# Side-chain chemistry at a minibinder interface with YubB

This site on the bacterial YubB ferredoxin-like domain-containing protein mixes exposed hydrophobic side chains with acidic residues and open stretches of loop backbone. A binder has to cover the nonpolar surface while supplying partners for the polar groups that it shields from water.

Target sequence: MNPSYFRIKLHMNEAIDRLCAWNDASYKERIETRYSKAVHVCIDEKGNWKGQCLYVYEKNGWTIFEDLSGGYSFIEPASWLEFAEDNEFLLAGYNDAIIYAELLAIEDRKVTKYFLKCDDCPEEDTNEGDGIPEIENWVDVASLVDEDELVYAETGTVLIF

Starting binder, 80 residues in three helices: MREDLEEIFEAFKEVLKEADPGDRRELRRIIFQLARLIEVLDSPEDVRQLIDNLHNLLDRFTGEPVRRFIERLIEYLESR

Predicted starting complex, target first:
């Protein structure tokens, strides 16, 4: 699994309300499902994605949004600061098929780490901040994601925007 | 099986490098979405629908690297 997700330290309904306000849009569908069916419910009868799709669950005081359709990568850190405000926030993701990794950590209204590796657009590569000093290259992001205990839930909520 | 899929996606890196910079973000999103679908789709109908959508992708991109990538991916899906 190559997860791409963001998490915020808020209860789920408050986090979803914040996401809708930040998107300036409400979701079109909200579907309770198992993770094994999450992508299936995002696909219409013609095999097209219904919209921007997230798999959402609450774990240990965090709300986790897994980006199912790829709509939440490469967003400017300043925009994520508006989403997070004074809440703890982490965005992380990688894809080893195309050599991509992104990590953004926010605490106390401040970006504490921003890492971006993009093999096809190396001018966008970034490694700033000291909040997570072990992040030096792409594989460190992958290790962080693979070891994050919050990354999986067997059941959750699909939101389609 | 993973080794075969990795070789297929290496060909897609060449597609990304040759694409106009404005198209690269959409192409990355497309490959992200394809990787998701390949991991979860296993019924013959779902796989056939994915193959049909891959043929439609050819109408949007006409370069030889895109064609080669799609053909190898279709072969992989048909061998499952």

All structures and effects on binding described here come from computational prediction, not from experiment. Each mutant is compared with the parent sequence, meaning the best design up to that point.

## The flanking helices

Q49Y, in helix 3, is computed to be unfavorable. The binder's Gln49 lies against target Lys46 and hydrogen-bonds to its backbone. With tyrosine there is no reliable model of the complex, so a poor fit of the rigid ring beside this loop is only an inference.

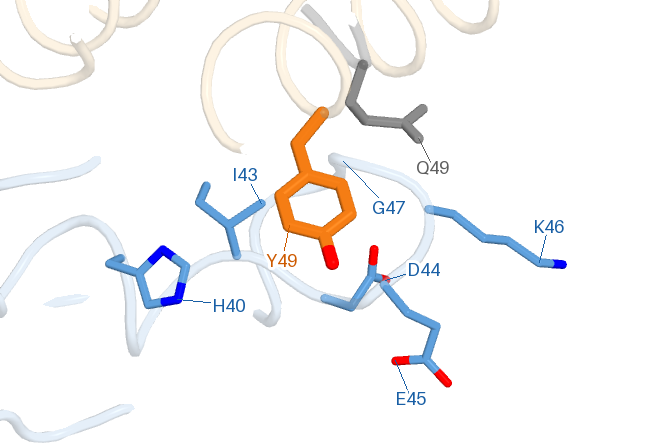
Q49Y near target Ile43, Glu45 and Lys46, with the old side chain gray, the new one orange and target residues blue. These views use one predicted model apiece and draw its polar contacts as dashes; the text follows the consensus of the predictions, so the two can differ.

In helix 1, the replacement L16Y is also computed to be unfavorable. The original leucine rests against target Asp120, whereas the mutant cannot be placed with confidence. Tyrosine may be the wrong shape for this space.

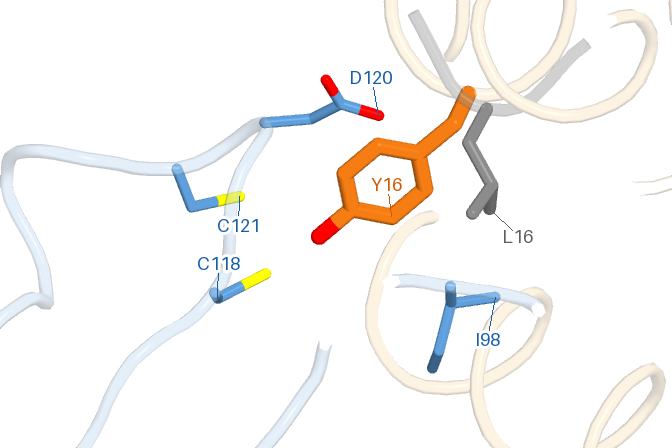
L16Y beside target Ile98, Cys118 and Asp120.

## The central helix and the acidic loop

A35Q is computed to be strongly favorable. Alanine at this helix 2 position makes no steady contact, while the longer glutamine reaches target Asn95 and forms a hydrogen bond. Helix 1 gains contacts too: binder Lys13 meets target Ala97, and binder Lys17 forms a salt bridge with target Asp119. The added amide plausibly helps seat both helices. This mutant becomes the parent sequence.

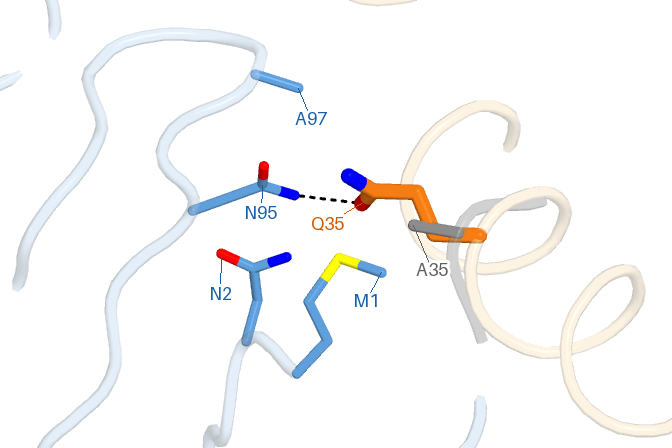
A35Q with target Asn2, Asn95 and Ala97.

For R36Y, the computed effect is strongly unfavorable. Binder Arg36 pairs with target Glu66, lies against Trp49 and Leu68, and hydrogen-bonds to the target backbone at Asn2, Asp67 and Leu68. The mutant yields no dependable binding geometry. This parent sequence appears to rely on the arginine's polar network, which a single hydroxyl cannot reproduce.

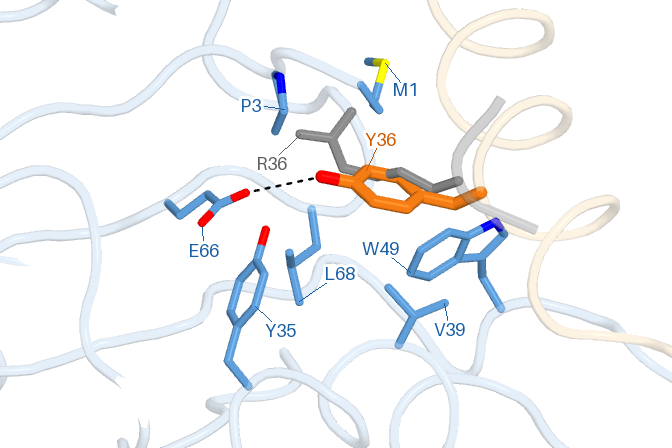
R36Y among target Trp49, Glu66 and Leu68.

The conservative replacement R24K is computed to be neutral. Lysine keeps the arginine's hydrogen bond to the backbone of target Asp120 and also leans against that residue. Either flexible, positive donor seems adequate here, and the parent sequence is unchanged.

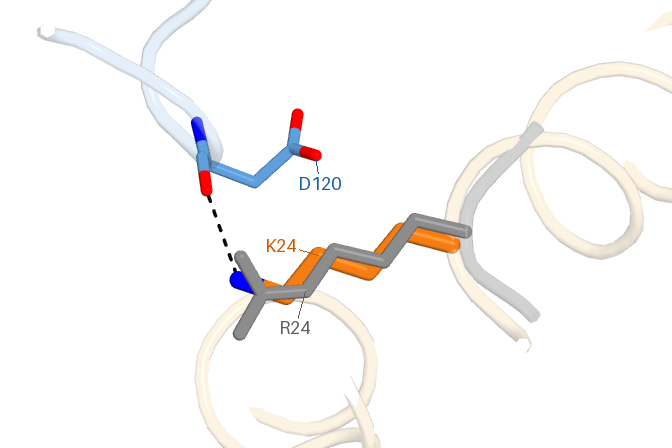
R24K next to target Asp120.

At the same position, R24Y is computed to be strongly unfavorable. No trustworthy complex emerges to show what becomes of the bond to target Asp120. Comparison with lysine suggests that this acidic loop prefers a flexible cation to a neutral ring.

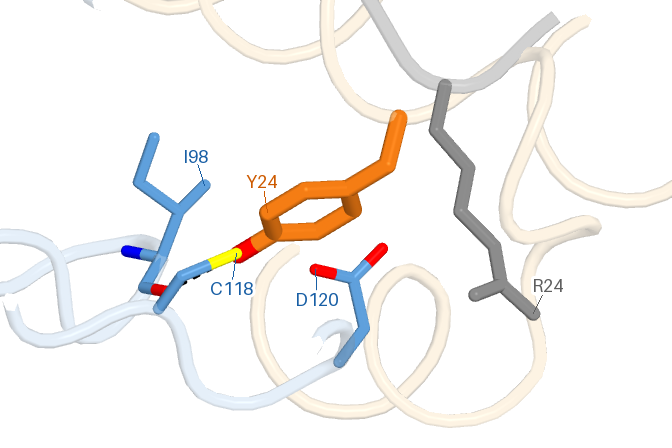
R24Y near target Ile98, Cys118 and Asp120.

The triple mutant L16R/Q35L/L37V has a strongly unfavorable computed effect. In the parent sequence, Leu16 touches target Ile98 and Asp120, Gln35 bonds to target Asn95, and Leu37 covers target Ile43 and Trp49. The replacements put charge at a packing position, remove an amide and shorten a hydrophobic side chain. The mutant's placement is uncertain, and no single change can be blamed.

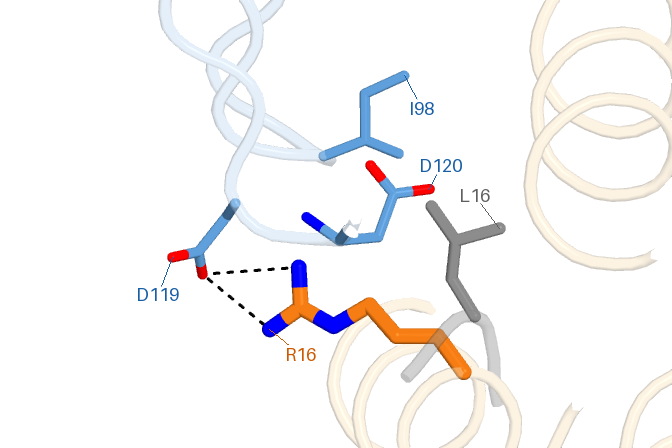
L16R with target Ile98, Asp119 and Asp120.

R29Q is computed to make little difference. Both side chains contact target Gly70. Glutamine adds a hydrogen bond to the backbone of target Ser69, and binder Asn53 gains one to that of target Lys46. These extra bonds bring no clear predicted benefit, and Arg29 is retained.

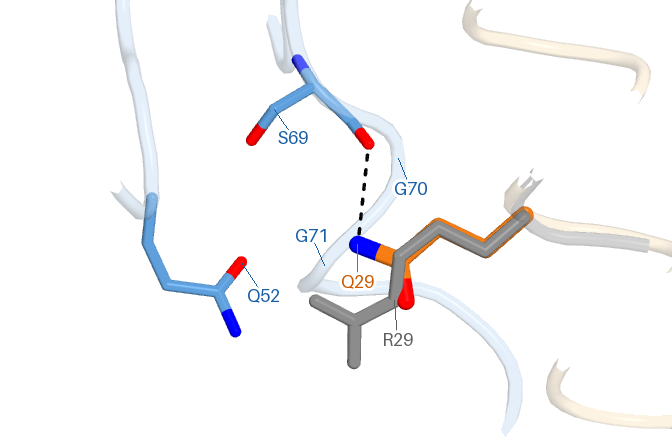
R29Q beside target Ser69, Gly70 and Gly71.

## The Trp49 surface and surrounding loops

Together, R36W/L37V/V40F are computed to be strongly unfavorable. The new tryptophan spreads over target Met1, Tyr35, Val39, Trp49 and Leu68 and keeps a bond to the Leu68 backbone, but the Glu66 salt bridge is gone. Binder Val37 still touches target Trp49 but no longer reaches Ile43. Binder Phe40 contacts target Ser36 and Val39, with a backbone hydrogen bond to His40. The added aromatic contact apparently fails to offset the losses, although the three effects cannot be separated.

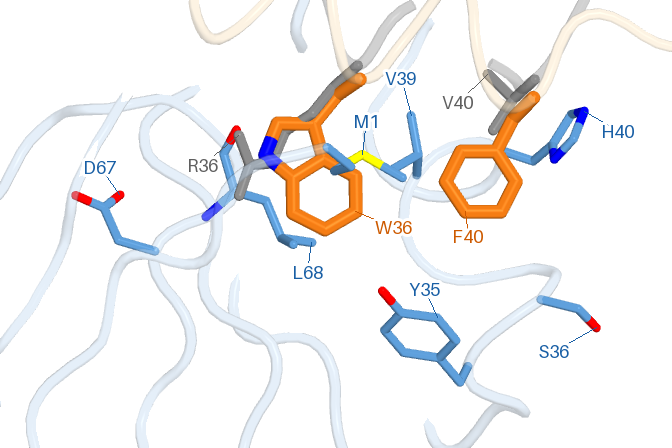
R36W and V40F against target Tyr35, Val39, His40 and Leu68.

Q49W is computed to be unfavorable. In the current parent sequence, Gln49 only grazes target Glu45, Lys46 and Gly47, while tryptophan settles against target Ile43. That new contact does not explain the decline, but together with Q49Y the result suggests that aromatic bulk is poorly suited to this polar edge.

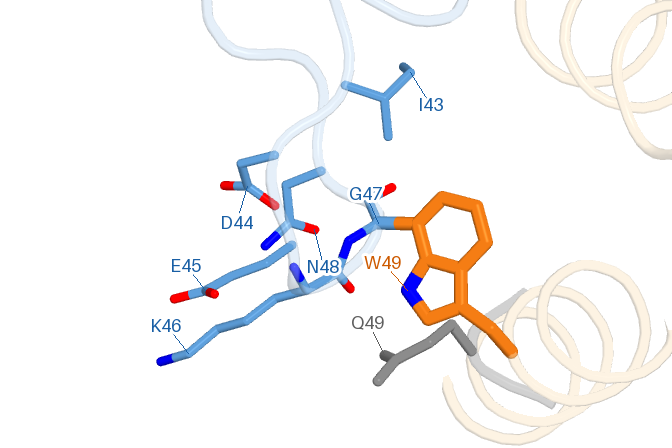
Q49W beside the target loop from Ile43 to Asn48.

The computed outcome of R24E/R28N/Q35R is strongly unfavorable. The parent sequence holds target Asp120 through a backbone hydrogen bond from Arg24 and a salt bridge from Arg28, which also lies against target Phe74 and Ile98. Its Gln35 bonds to target Asn95. The mutant has no well-defined bound arrangement. Removing positive charges and adding a carboxylate near an acidic loop is a plausible cause, though the replacement at position 35 may contribute.

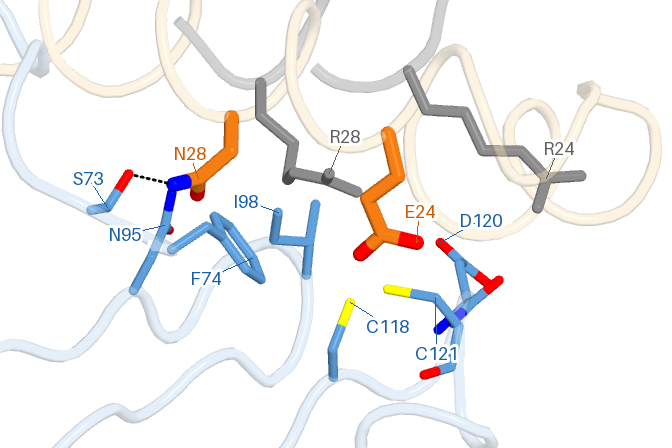
R28N and R24E near target Phe74, Ile98 and Asp120.

F32H is computed to be favorable. Phenylalanine sits against target Ser4 and the stretch from Asp67 to Gly70, but its ring offers no conventional hydrogen bonds. Histidine stays against target Ser69 and Gly70, bonds to the backbone of Asp67, Leu68 and Gly70, and uses its own backbone to bond to target Asn2. Binder Gln35 and Arg36 also gain bonds to Asn2, while Arg36 releases target Asp67 and Leu68. A polar ring probably suits this backbone-lined site better, and His32 enters the parent sequence.

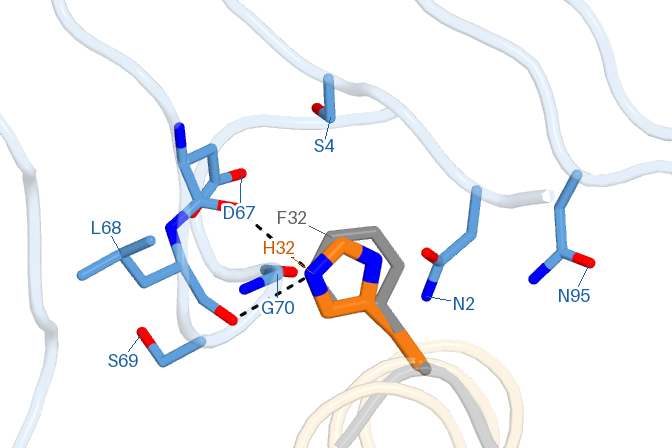
F32H with target Asn2 and the segment from Asp67 to Gly70.

## The Ile98 patch and the polar rim

With L16S, the computed change is strongly unfavorable. Serine keeps contact with target Asp120 but loses the leucine's contact with Ile98, and binder Arg36 loses its hydrogen bonds to target Asn2. New contacts from binder Phe9, Arg24 and Arg25 do not make up the difference. Leucine's size and nonpolar surface probably both matter for covering target Ile98.

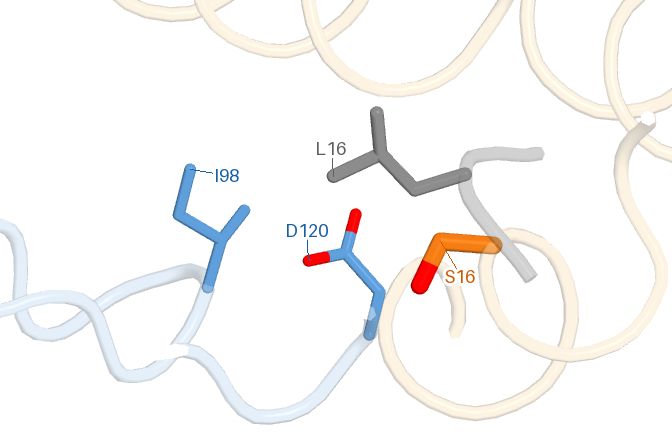
L16S beside target Ile98 and Asp120.

The mutant R24K/Q49K/D52N is computed to be favorable. Binder Lys24 keeps the backbone bond to target Asp120 and rests against it. Lys49 lies along target Glu45 and Gly47, replacing the glutamine's bond to the Glu45 backbone and its contact with Lys46. Asn52 brushes target Lys46, where aspartate had no steady contact. Elsewhere, binder Asn56 bonds to target Asn48, binder Leu37 gains contact with target Trp49, and binder Asp46 takes over from Asp42 in bonding to target His40.

A more positive helix 3 may complement target Asp44 and Glu45. R24K alone was neutral in an earlier parent sequence, which points toward the other two replacements without isolating either. All three are carried forward.

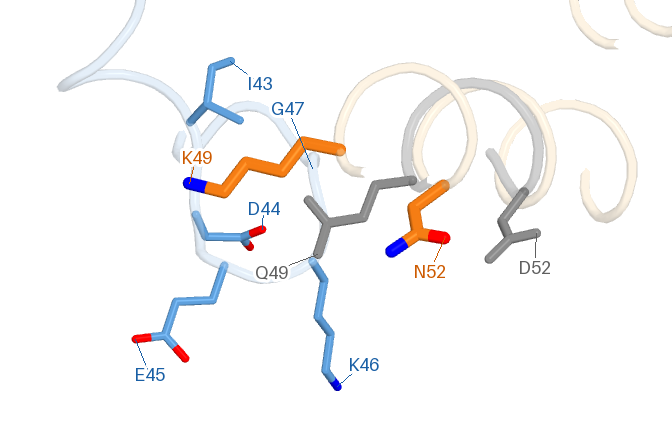
Q49K and D52N alongside target Asp44, Glu45, Lys46 and Gly47.

K13Y/Q35Y/N56Q is computed to be strongly unfavorable. Binder Lys13 spans target Ala97, Ile98 and Ile99, whereas tyrosine keeps only Ile98 of these and bonds to Asp119. At binder position 35, tyrosine touches target Ala97 in place of the glutamine's contacts with Asn2 and Asn95. Binder Gln56 retains the bond to target Asn48 and adds one to the Lys46 backbone. Other losses include the salt bridge from binder Lys17 to target Asp119 and the bond from binder His32 to target Asn2. This disrupted polar network may explain the result, but no replacement is singled out.

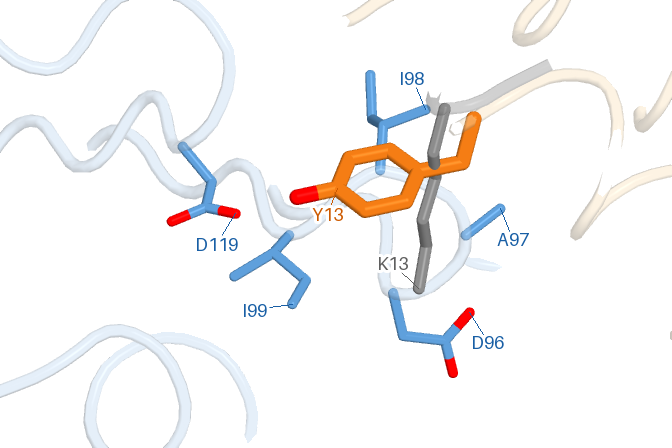
K13Y near target Ala97, Ile98, Ile99 and Asp119.

## The His40 helix and neighboring Glu66

D42E, in a binder loop, is computed to be neutral. Aspartate scarcely reaches target His40, while the longer glutamate rests against it and forms a salt bridge with target Lys37. An ion pair at the edge may gain little over contact with water. The parent sequence keeps Asp42.

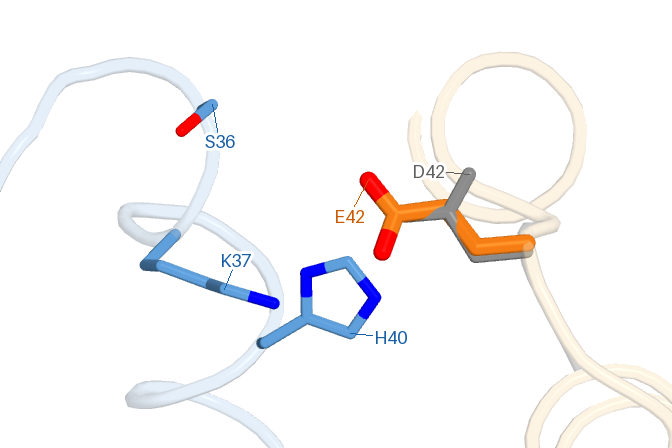
D42E with target Ser36, Lys37 and His40.

For E14Q/R36Y/D42E, computed binding is essentially unchanged. Binder position 14 has no steady contact before or after, and Glu42 again pairs with target Lys37. Binder Tyr36 exchanges the salt bridge with target Glu66 for a hydrogen bond and lies against Val39, Trp49 and Leu68. Contacts with target Asn2 are lost at binder positions 32, 35 and 36.

The contrast with R36Y alone suggests a dependence on context. His32 now bonds to backbone groups once served by the arginine, perhaps making it dispensable, although the other sequence differences could also compensate. The mutant is not adopted.

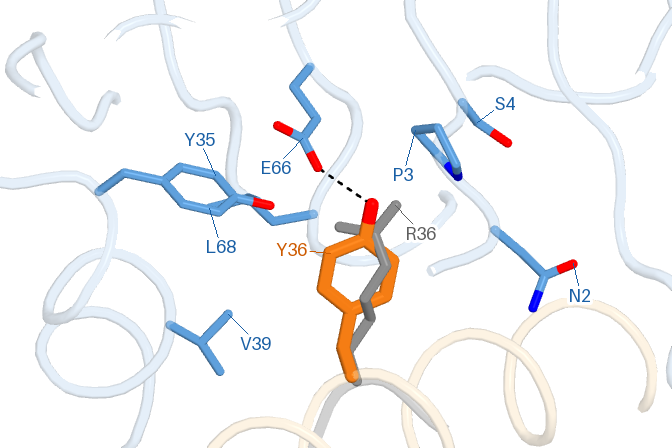
R36Y among target Asn2, Val39, Glu66 and Leu68.

## The complete interface

The best design carries R24K/F32H/A35Q/Q49K/D52N. Its interface is confidently predicted, and its binding is computed to be far more favorable than that of the starting design.

Final sequence: MREDLEEIFEAFKEVLKEADPGDKRELRRIIHQLQRLIEVLDSPEDVRKLINNLHNLLDRFTGEPVRRFIERLIEYLESR

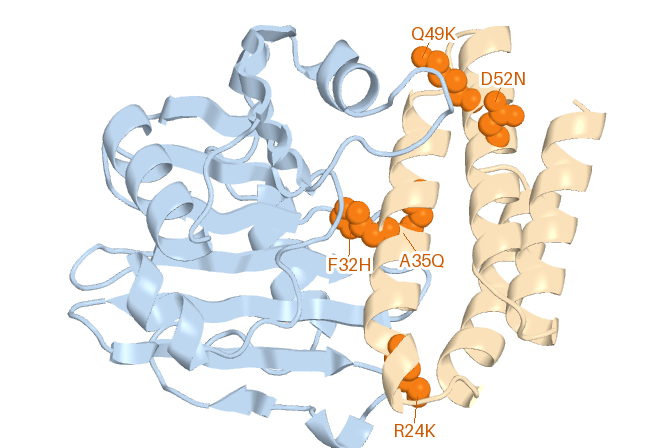
The final complex, with the target pale blue, the binder pale orange and side chains that differ from the start as orange spheres.

The predictions favor a central helix that supplies well-placed hydrogen bonds. The clearest gains come from glutamine at binder position 35, facing target Asn95, and histidine at 32, facing the target backbone from Asp67 to Gly70. Arginine at 36 links target Glu66 and Trp49, with tyrosine tolerated only in a later, multiply changed sequence.

Around this center, the favored design covers target Ile98 with leucine at 16, and target Ile43 and Trp49 with leucine at 37. Positive side chains at binder positions 17, 24 and 28 face target Asp119 and Asp120, and either lysine or arginine serves at 24. On helix 3, lysine at 49 and asparagine at 52 are supported only in combination. The roles of positions 17, 28 and 37 rest mainly on modelled contacts.

The predictions argue against aromatic replacements at binder positions 16, 24 and 49, a small polar residue at 16, and combinations that remove Gln35 or strip positive charge from beside the acidic loop. Extra contacts alone do not ensure better predicted binding, particularly at the rim of this site.